Designing a minibinder against a bacterial VOC domain-containing protein

Target, the VOC domain-containing protein: MSLIIFSQVALTCQDQAATERFYTKNFGFKRARVALLPDGSQIVFIKMGDSAFYFELFQAQEESPIPAAVKDGYSFPSVRHLAFKVDNVDAKLAEMGEDAKITLGPVNFDDYIPGWRTVWLADPDGRIVEISQGFTDQENPPPLNKQ

Starting binder: MSEKLRLLQIHLMRTEMMMEFFENQYRANGRDPEDSPTYRQLKEMAKELRREIREQRRRDEEERRRQ

The two are predicted to dock like this:
């Protein structure tokens, strides 16, 4: 069986430097490569810790309207949000300080998983970034409901 | 409008939409949303956010008048 690793997500940024600072300061990423393109633009690769996971940061070519988001993300087909698991949500928020632009939560989901606590933040481009603690798998996940 | 006020308004809107989700789910199953601890948290958060928005609007108005 070939090794498969979840390697990267590409982000289009209004300001690559602001996005880089946000994720390197708060989520353990470090600049790993800057690829200069012939048109003068760049692709910035930031790597999470010692893992093989990267964000690829592309420069936006146009302004984007702020889409309507519901709860923890967009209601249309898209990447709903990105998420980071932490040991303690409140401690992480305190650590982030002014960088923690809360857009929903914190919320306890003890009805579903005892100790499951979640908050959703806006990154520099308004992307929904989730921070959570306490998520666990179901021992026997049920089949999906029919529509 | 200040950035702080904008963020508070987004926070309130998303909180209310999550409340609506719980309301629809519970009522469709013949249950009271108030039985959900998560729903009760959202209600209290919405109340606090409305208070914070009122306060921030006053600060923004005061700051605008001083400029």
């Amino acid at each position: 069986m070939s090794l498969i690793i979840f390697s990267q997500v590409a982000l289009t940024c209004q300001d690559q430097a602001a996005t880089e600072r946000f994720y390197t300061k708060n989520f353990g990423f470090k600049r790993a490569r800057v690829a200069l393109l012939p048109d003068g633009s760049q692709i910035v690769f930031i790597k999470m810790g010692d893992s093989a996971f990267y964000f690829e940061l592309f420069q936006a070519q146009e302004e984007s309207p702020i889409p309507a988001a519901v709860k923890d993300g967009y209601s249309f087909p898209s990447v709903r949000h990105l998420a980071f698991k932490v040991d303690n949500v409140d401690a992480k928020l305190a650590e982030m300080g002014e960088d923690a632009k809360i857009t929903l939560g914190p919320v306890n989901f003890d009805d579903y998983i005892p100790g499951w606590r979640t908050v959703w933040l806006a990154d520099p481009d308004g992307r929904i970034v989730e921070i959570s603690q306490g998520f666990t798998d179901q021992e026997n996940p049920p089949p999906l409901n029919k529509q | 409008m200040s950035e702080k006020l904008r963020l508070l308004q987004i926070h309130l809107m998303r909180t209310e939409m999550m409340m609506e989700f719980f309301e629809n789910q519970y009522r469709a199953n013949g249950r009271d949303p108030e039985d959900s601890p998560t729903y009760r948290q959202l209600k209290e958060m919405a109340k606090e956010l409305r208070r914070e928005i009122r306060e921030q609007r006053r600060r923004d108005e005061e700051e605008r008048r001083r400029q």

All structures here are computed, and every effect on binding is a prediction drawn from them, not a measurement.

1. Q: What happens with methionine in place of Arg14, on the binder's first helix, and glutamine in place of Leu42, on its second? A: Computed binding goes down. In the starting baseline, Arg14 hydrogen-bonds to target Thr103 and lies against Lys71 and Leu104, while binder Leu42 grazes target Val107. The mutant cannot be placed reliably. Losing the hydrogen bond may matter, but either mutation could be responsible.

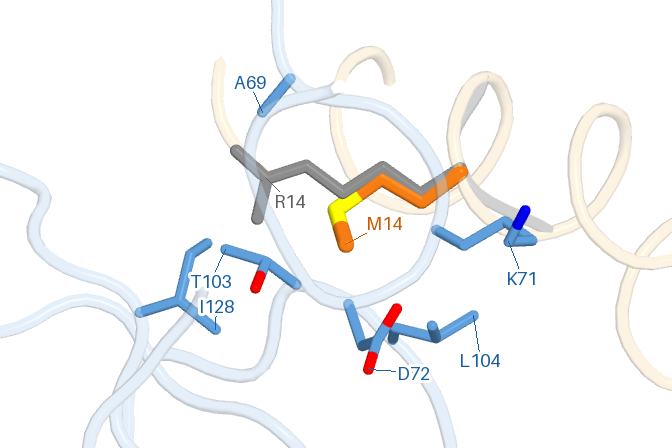
Methionine (orange) in place of Arg14 (gray), overlaid on the baseline pose, with target residues including Lys71, Thr103 and Leu104 in blue. Only one of the repeated predictions is pictured each time, with dashes for its possible hydrogen bonds; only those that persist from model to model count as bonds in the text.

2. Q: How does glutamine in place of Phe21, on the first helix, fare? A: Predicted binding is reduced. Phe21 rests against target Lys71, and the mutant's position on the target is uncertain. An aromatic ring probably suits lysine's hydrocarbon stem better than a polar amide does.

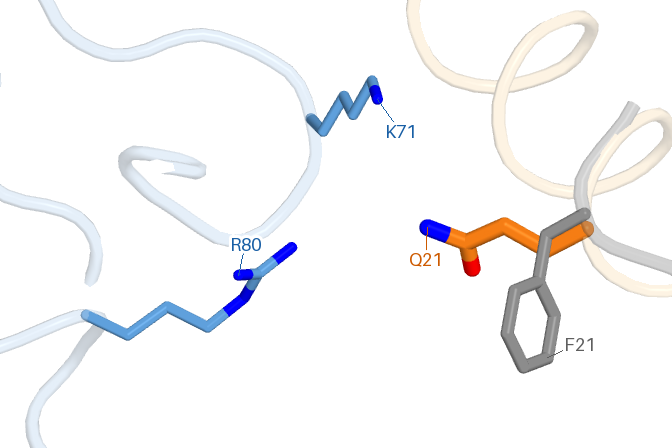
Glutamine in place of Phe21, with target Lys71 and Arg80.

3. Q: What about serine in place of Gln41, on the second helix? A: The modelled interaction gets weaker. Gln41 lies against target Asn108 and hydrogen-bonds to its backbone. Serine may be too short to reach, though there is no dependable model of this complex.

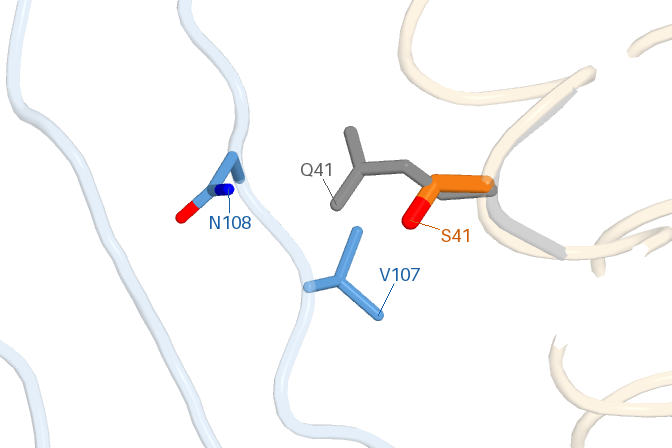
Serine in place of Gln41, overlaid on the baseline pose, with target Val107 and Asn108.

4. Q: What does alanine in place of Leu42 do? A: Computed binding goes down, and no clear binding arrangement emerges. Leu42 only brushes target Val107, so its contacts explain little. The larger side chain may help support the binder's own helices.

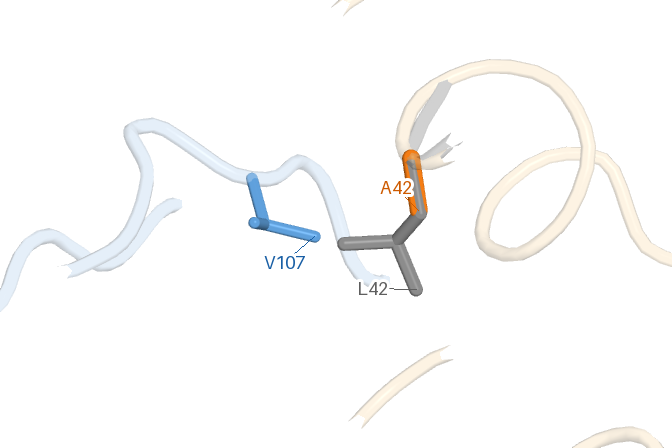
Alanine in place of Leu42, overlaid on the baseline pose, with target Val107.

5. Q: What follows from glycine in place of Ser36, in the binder's loop, and valine in place of Pro37, where the second helix begins? A: Predicted binding is reduced. Ser36 hydrogen-bonds to target Asp111, which binder Pro37 also touches, whereas the mutant's placement is unresolved. Removing the hydroxyl or loosening the turn could each contribute.

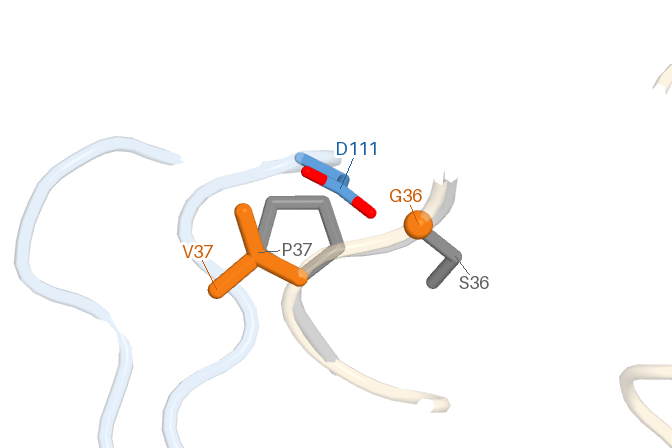
Glycine and valine in place of Ser36 and Pro37, overlaid on the baseline pose, with target Asp111.

6. Q: How does lysine in place of Arg14 compare? A: The modelled interaction gets weaker, with no trustworthy fit to the target. Lysine keeps the positive charge, so arginine's shape and hydrogen-bonding geometry beside target Thr103 probably matter more than charge alone.

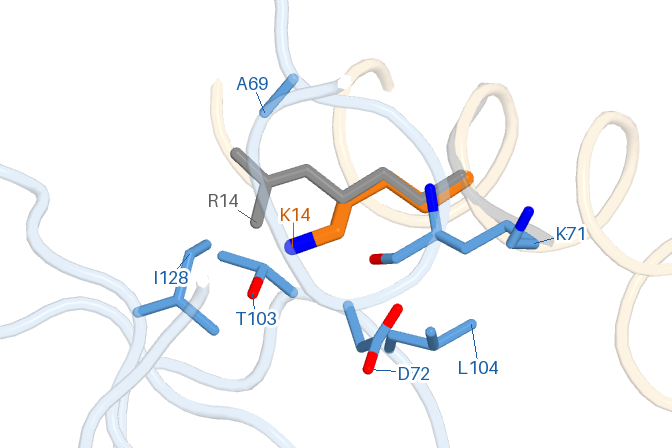
Lysine in place of Arg14, overlaid on the baseline pose, with target Lys71, Thr103 and Leu104.

7. Q: What happens with lysine in place of Tyr26, on the first helix, and asparagine in place of Ser36? A: Computed binding goes down. Tyr26 skims target Asp111, the hydrogen-bond partner of binder Ser36. A nearby positive charge might seem attractive, but the mutant has no reliable placement, and the effects of the two mutations cannot be separated.

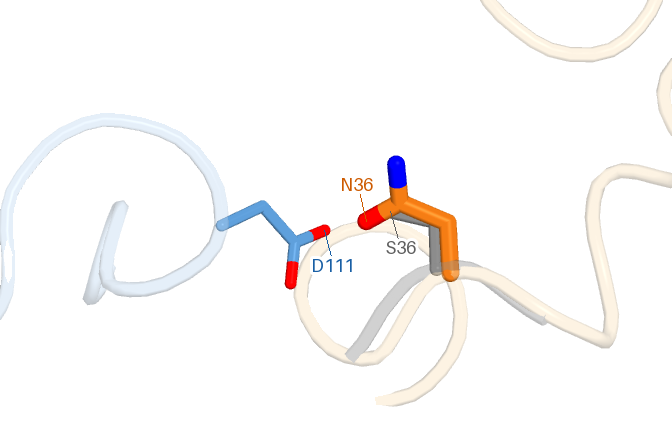
Asparagine in place of Ser36, overlaid on the baseline pose, with target Asp111.

8. Q: What about tryptophan in place of Met17, on the first helix? A: Computed binding goes up sharply, making this the baseline. Methionine touches target Val70 and Lys71, whereas tryptophan covers Lys71 and Asp72, its broad ring plausibly giving the lysine more surface to rest on. Shifts elsewhere may contribute. Binder Met13 reaches target Val70, binder Arg14 hydrogen-bonds to the target's Lys71 backbone, and binder Met18 trades target Leu104 for Val107. Binder His11 and Pro37 lose touch with target Ile102 and Asp111, respectively.

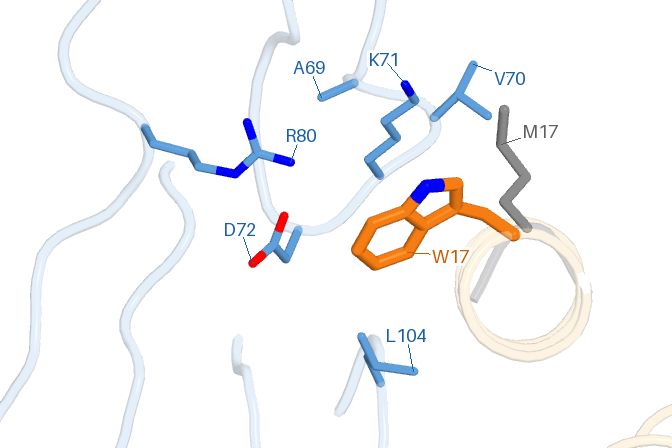
Tryptophan in place of Met17, with target Val70, Lys71 and Asp72.

9. Q: What does valine in place of Ile10, on the first helix, do? A: Predicted binding is reduced. Both side chains sit against target Thr103, so the contacts offer no clear explanation. Valine, one carbon smaller, may fill the space less well.

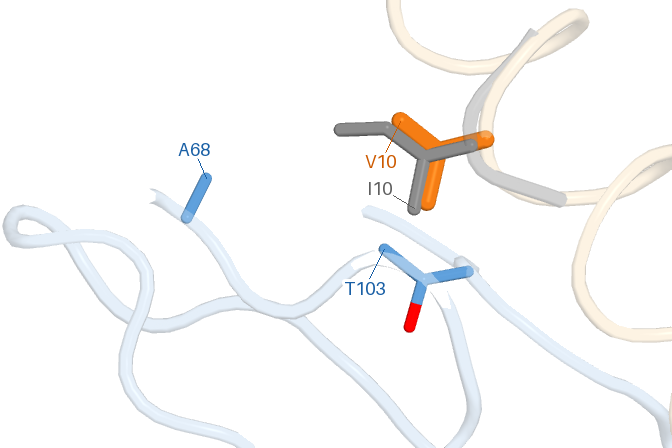
Valine in place of Ile10, with target Ala68 and Thr103.

10. Q: How does glutamine in place of Arg14 fare? A: The modelled interaction gets much weaker. In this baseline, Arg14 hydrogen-bonds to target Thr103 and the backbones of Ala69 and Lys71, and also touches Leu104 and Ile128. Glutamine presumably cannot reproduce that network, although the mutant's model is too uncertain to show its contacts.

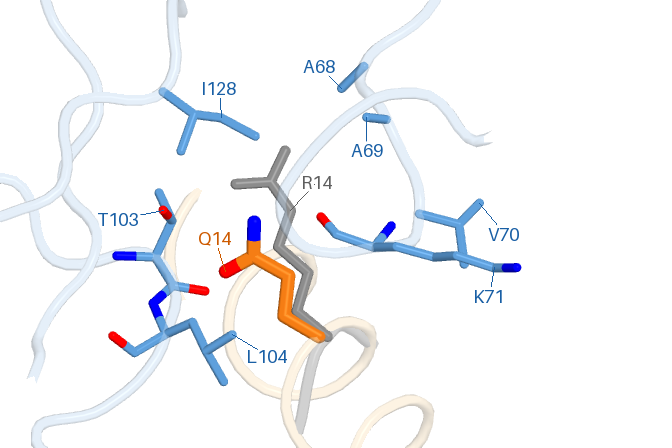
Glutamine in place of Arg14, overlaid on the baseline pose, with target Ala69, Lys71 and Thr103.

11. Q: What follows from asparagine in place of Arg14 and, on the second helix, leucine in place of Met45? A: Predicted binding is improved, and both mutations join the baseline. Asn14 hydrogen-bonds to the backbones of target Lys71 and Thr103, giving up Ala69 and Ile128. Binder Leu45 keeps methionine's contact with target Gly105 but not Val107. Binder His11 regains target Ile102, while binder Trp17, Met18 and Phe22 lose target Asp72, Val107 and Tyr112, respectively. The short amide may match the backbone spacing better than glutamine, lysine or methionine, but neither mutation can be credited alone.

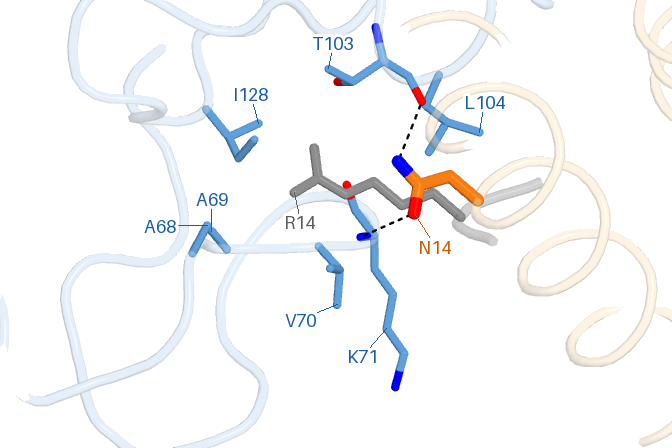
Asparagine in place of Arg14, with target Lys71, Thr103 and Leu104.

12. Q: How does asparagine in place of His11, on the first helix, compare? A: The modelled interaction gets stronger, and the mutation is carried forward. Asn11 loses target Ile102 but keeps histidine's contacts with Thr103 and Leu104 and its hydrogen bond to the Gly105 backbone. The smaller residue may let the binder settle better: its Glu3 now meets target Lys101, its Met18 regains target Val107, and its Gln41 hydrogen-bonds to the backbone of target Pro106.

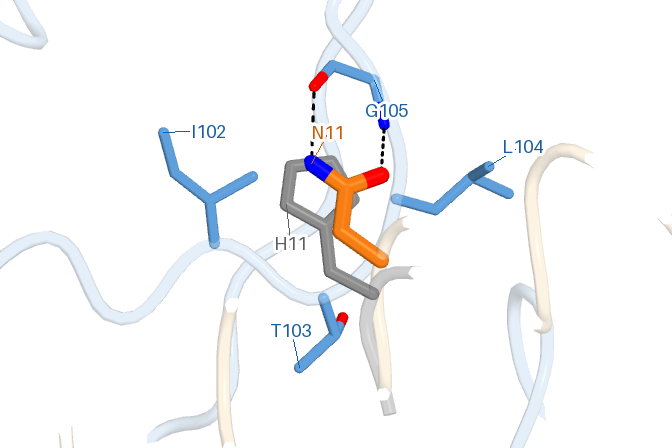
Asparagine in place of His11, with target Ile102, Thr103, Leu104 and Gly105.

13. Q: What happens with phenylalanine in place of Leu42 and methionine in place of Leu45? A: Computed binding goes down steeply. Phe42 still touches target Val107, and binder Met45 reaches both target Gly105 and Val107. Binder Trp17 and Pro37 gain target Val70 and Asp111, respectively, but binder Met18 leaves target Val107, Phe109 and Trp120 for Leu104. That lost hydrophobic packing may be the cost, though neither mutation is tested alone.

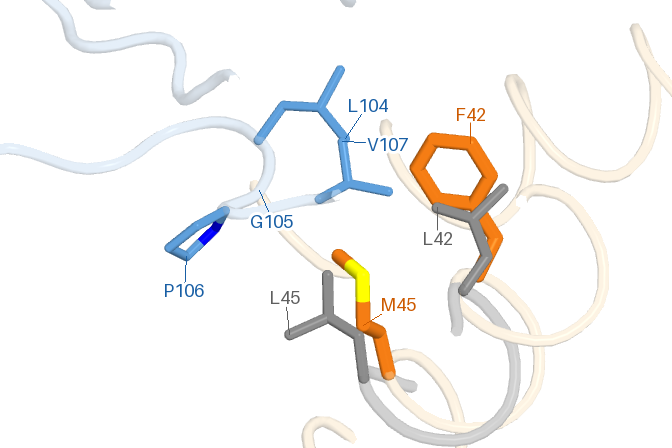
Phenylalanine and methionine in place of Leu42 and Leu45, with target Leu104 through Val107.

14. Q: What about threonine in place of Asn11? A: Predicted binding is greatly reduced, and no convincing complex emerges. Asparagine and histidine both hydrogen-bond to the backbone of target Gly105. Threonine, shorter and branched near its own backbone, probably cannot reach as they do.

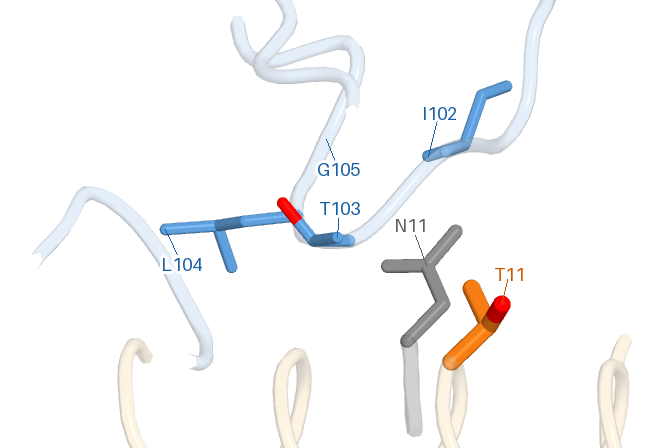
Threonine in place of Asn11, overlaid on the baseline pose, with target Thr103, Leu104 and Gly105.

15. Q: What does tyrosine in place of Leu45 do? A: The modelled interaction gets far weaker. Tyrosine keeps leucine's contact with target Gly105, adds a hydrogen bond to its backbone and touches Pro106. These gains do not explain the outcome. Perhaps the ring is too bulky to sit comfortably here.

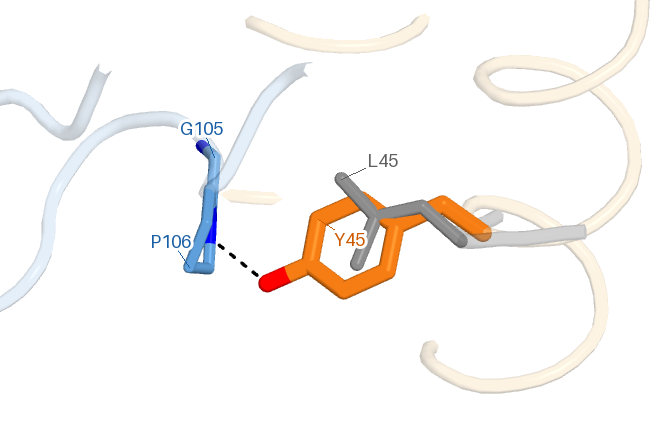
Tyrosine in place of Leu45, with target Gly105 and Pro106.

16. Q: How does isoleucine in place of Gln41 fare? A: Computed binding goes down. Isoleucine still touches target Asn108 but cannot make glutamine's hydrogen bonds to the Pro106 and Asn108 backbones. Both this position and binder Met18 lose target Val107. Together with the serine in round 3, this suggests that the position needs both reach and a polar tip.

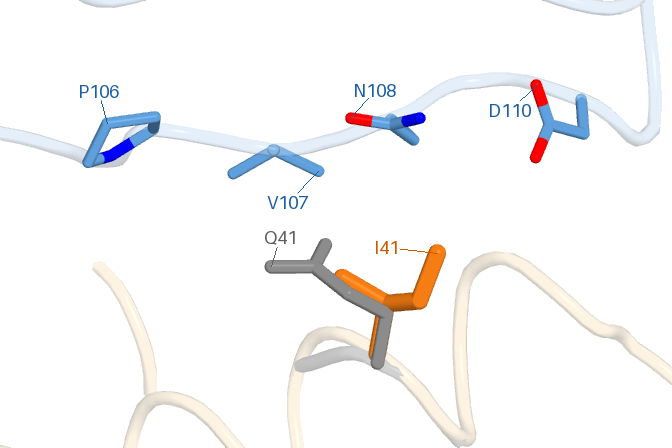
Isoleucine in place of Gln41, with target Pro106, Val107 and Asn108.

The best design is the baseline from round 12, with predicted binding greatly improved over the start. It carries asparagine in place of both His11 and Arg14, tryptophan in place of Met17 and leucine in place of Met45.

Final binder: MSEKLRLLQINLMNTEWMMEFFENQYRANGRDPEDSPTYRQLKELAKELRREIREQRRRDEEERRRQ

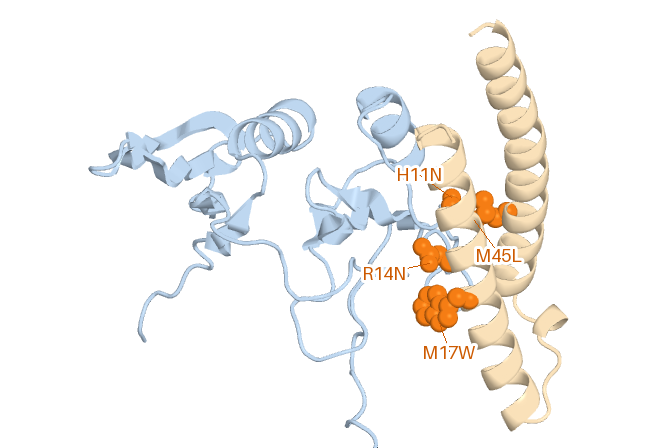
The final complex, with the target pale blue, the binder pale orange and the mutated side chains as orange spheres.

Against this target, the predictions favor amide side chains of suitable length that hydrogen-bond to loop backbone. Binder Asn11 pairs with target Gly105, binder Asn14 with target Lys71 and Thr103, and binder Gln41 with target Pro106 and Asn108. The binder's Tyr26, Ser36 and Thr38 add hydrogen bonds to target Asp111, and its Glu3 forms a salt bridge with target Lys101, though none of these is tested alone.

Around these polar contacts, the predictions favor nonpolar packing, above all from binder Trp17 against target Lys71. They also favor keeping binder Phe21, binder Ile10 against target Thr103, and binder Leu42 and Leu45 beside target Val107 and Gly105. Binder Met18, never mutated, appears best placed against target Val107, Phe109 and Trp120.

On the binder, the predictions disfavor trimming positions 10, 41 or 42. They also count against threonine at 11, lysine or glutamine at 14, glutamine at 21, isoleucine at 41 and tyrosine at 45.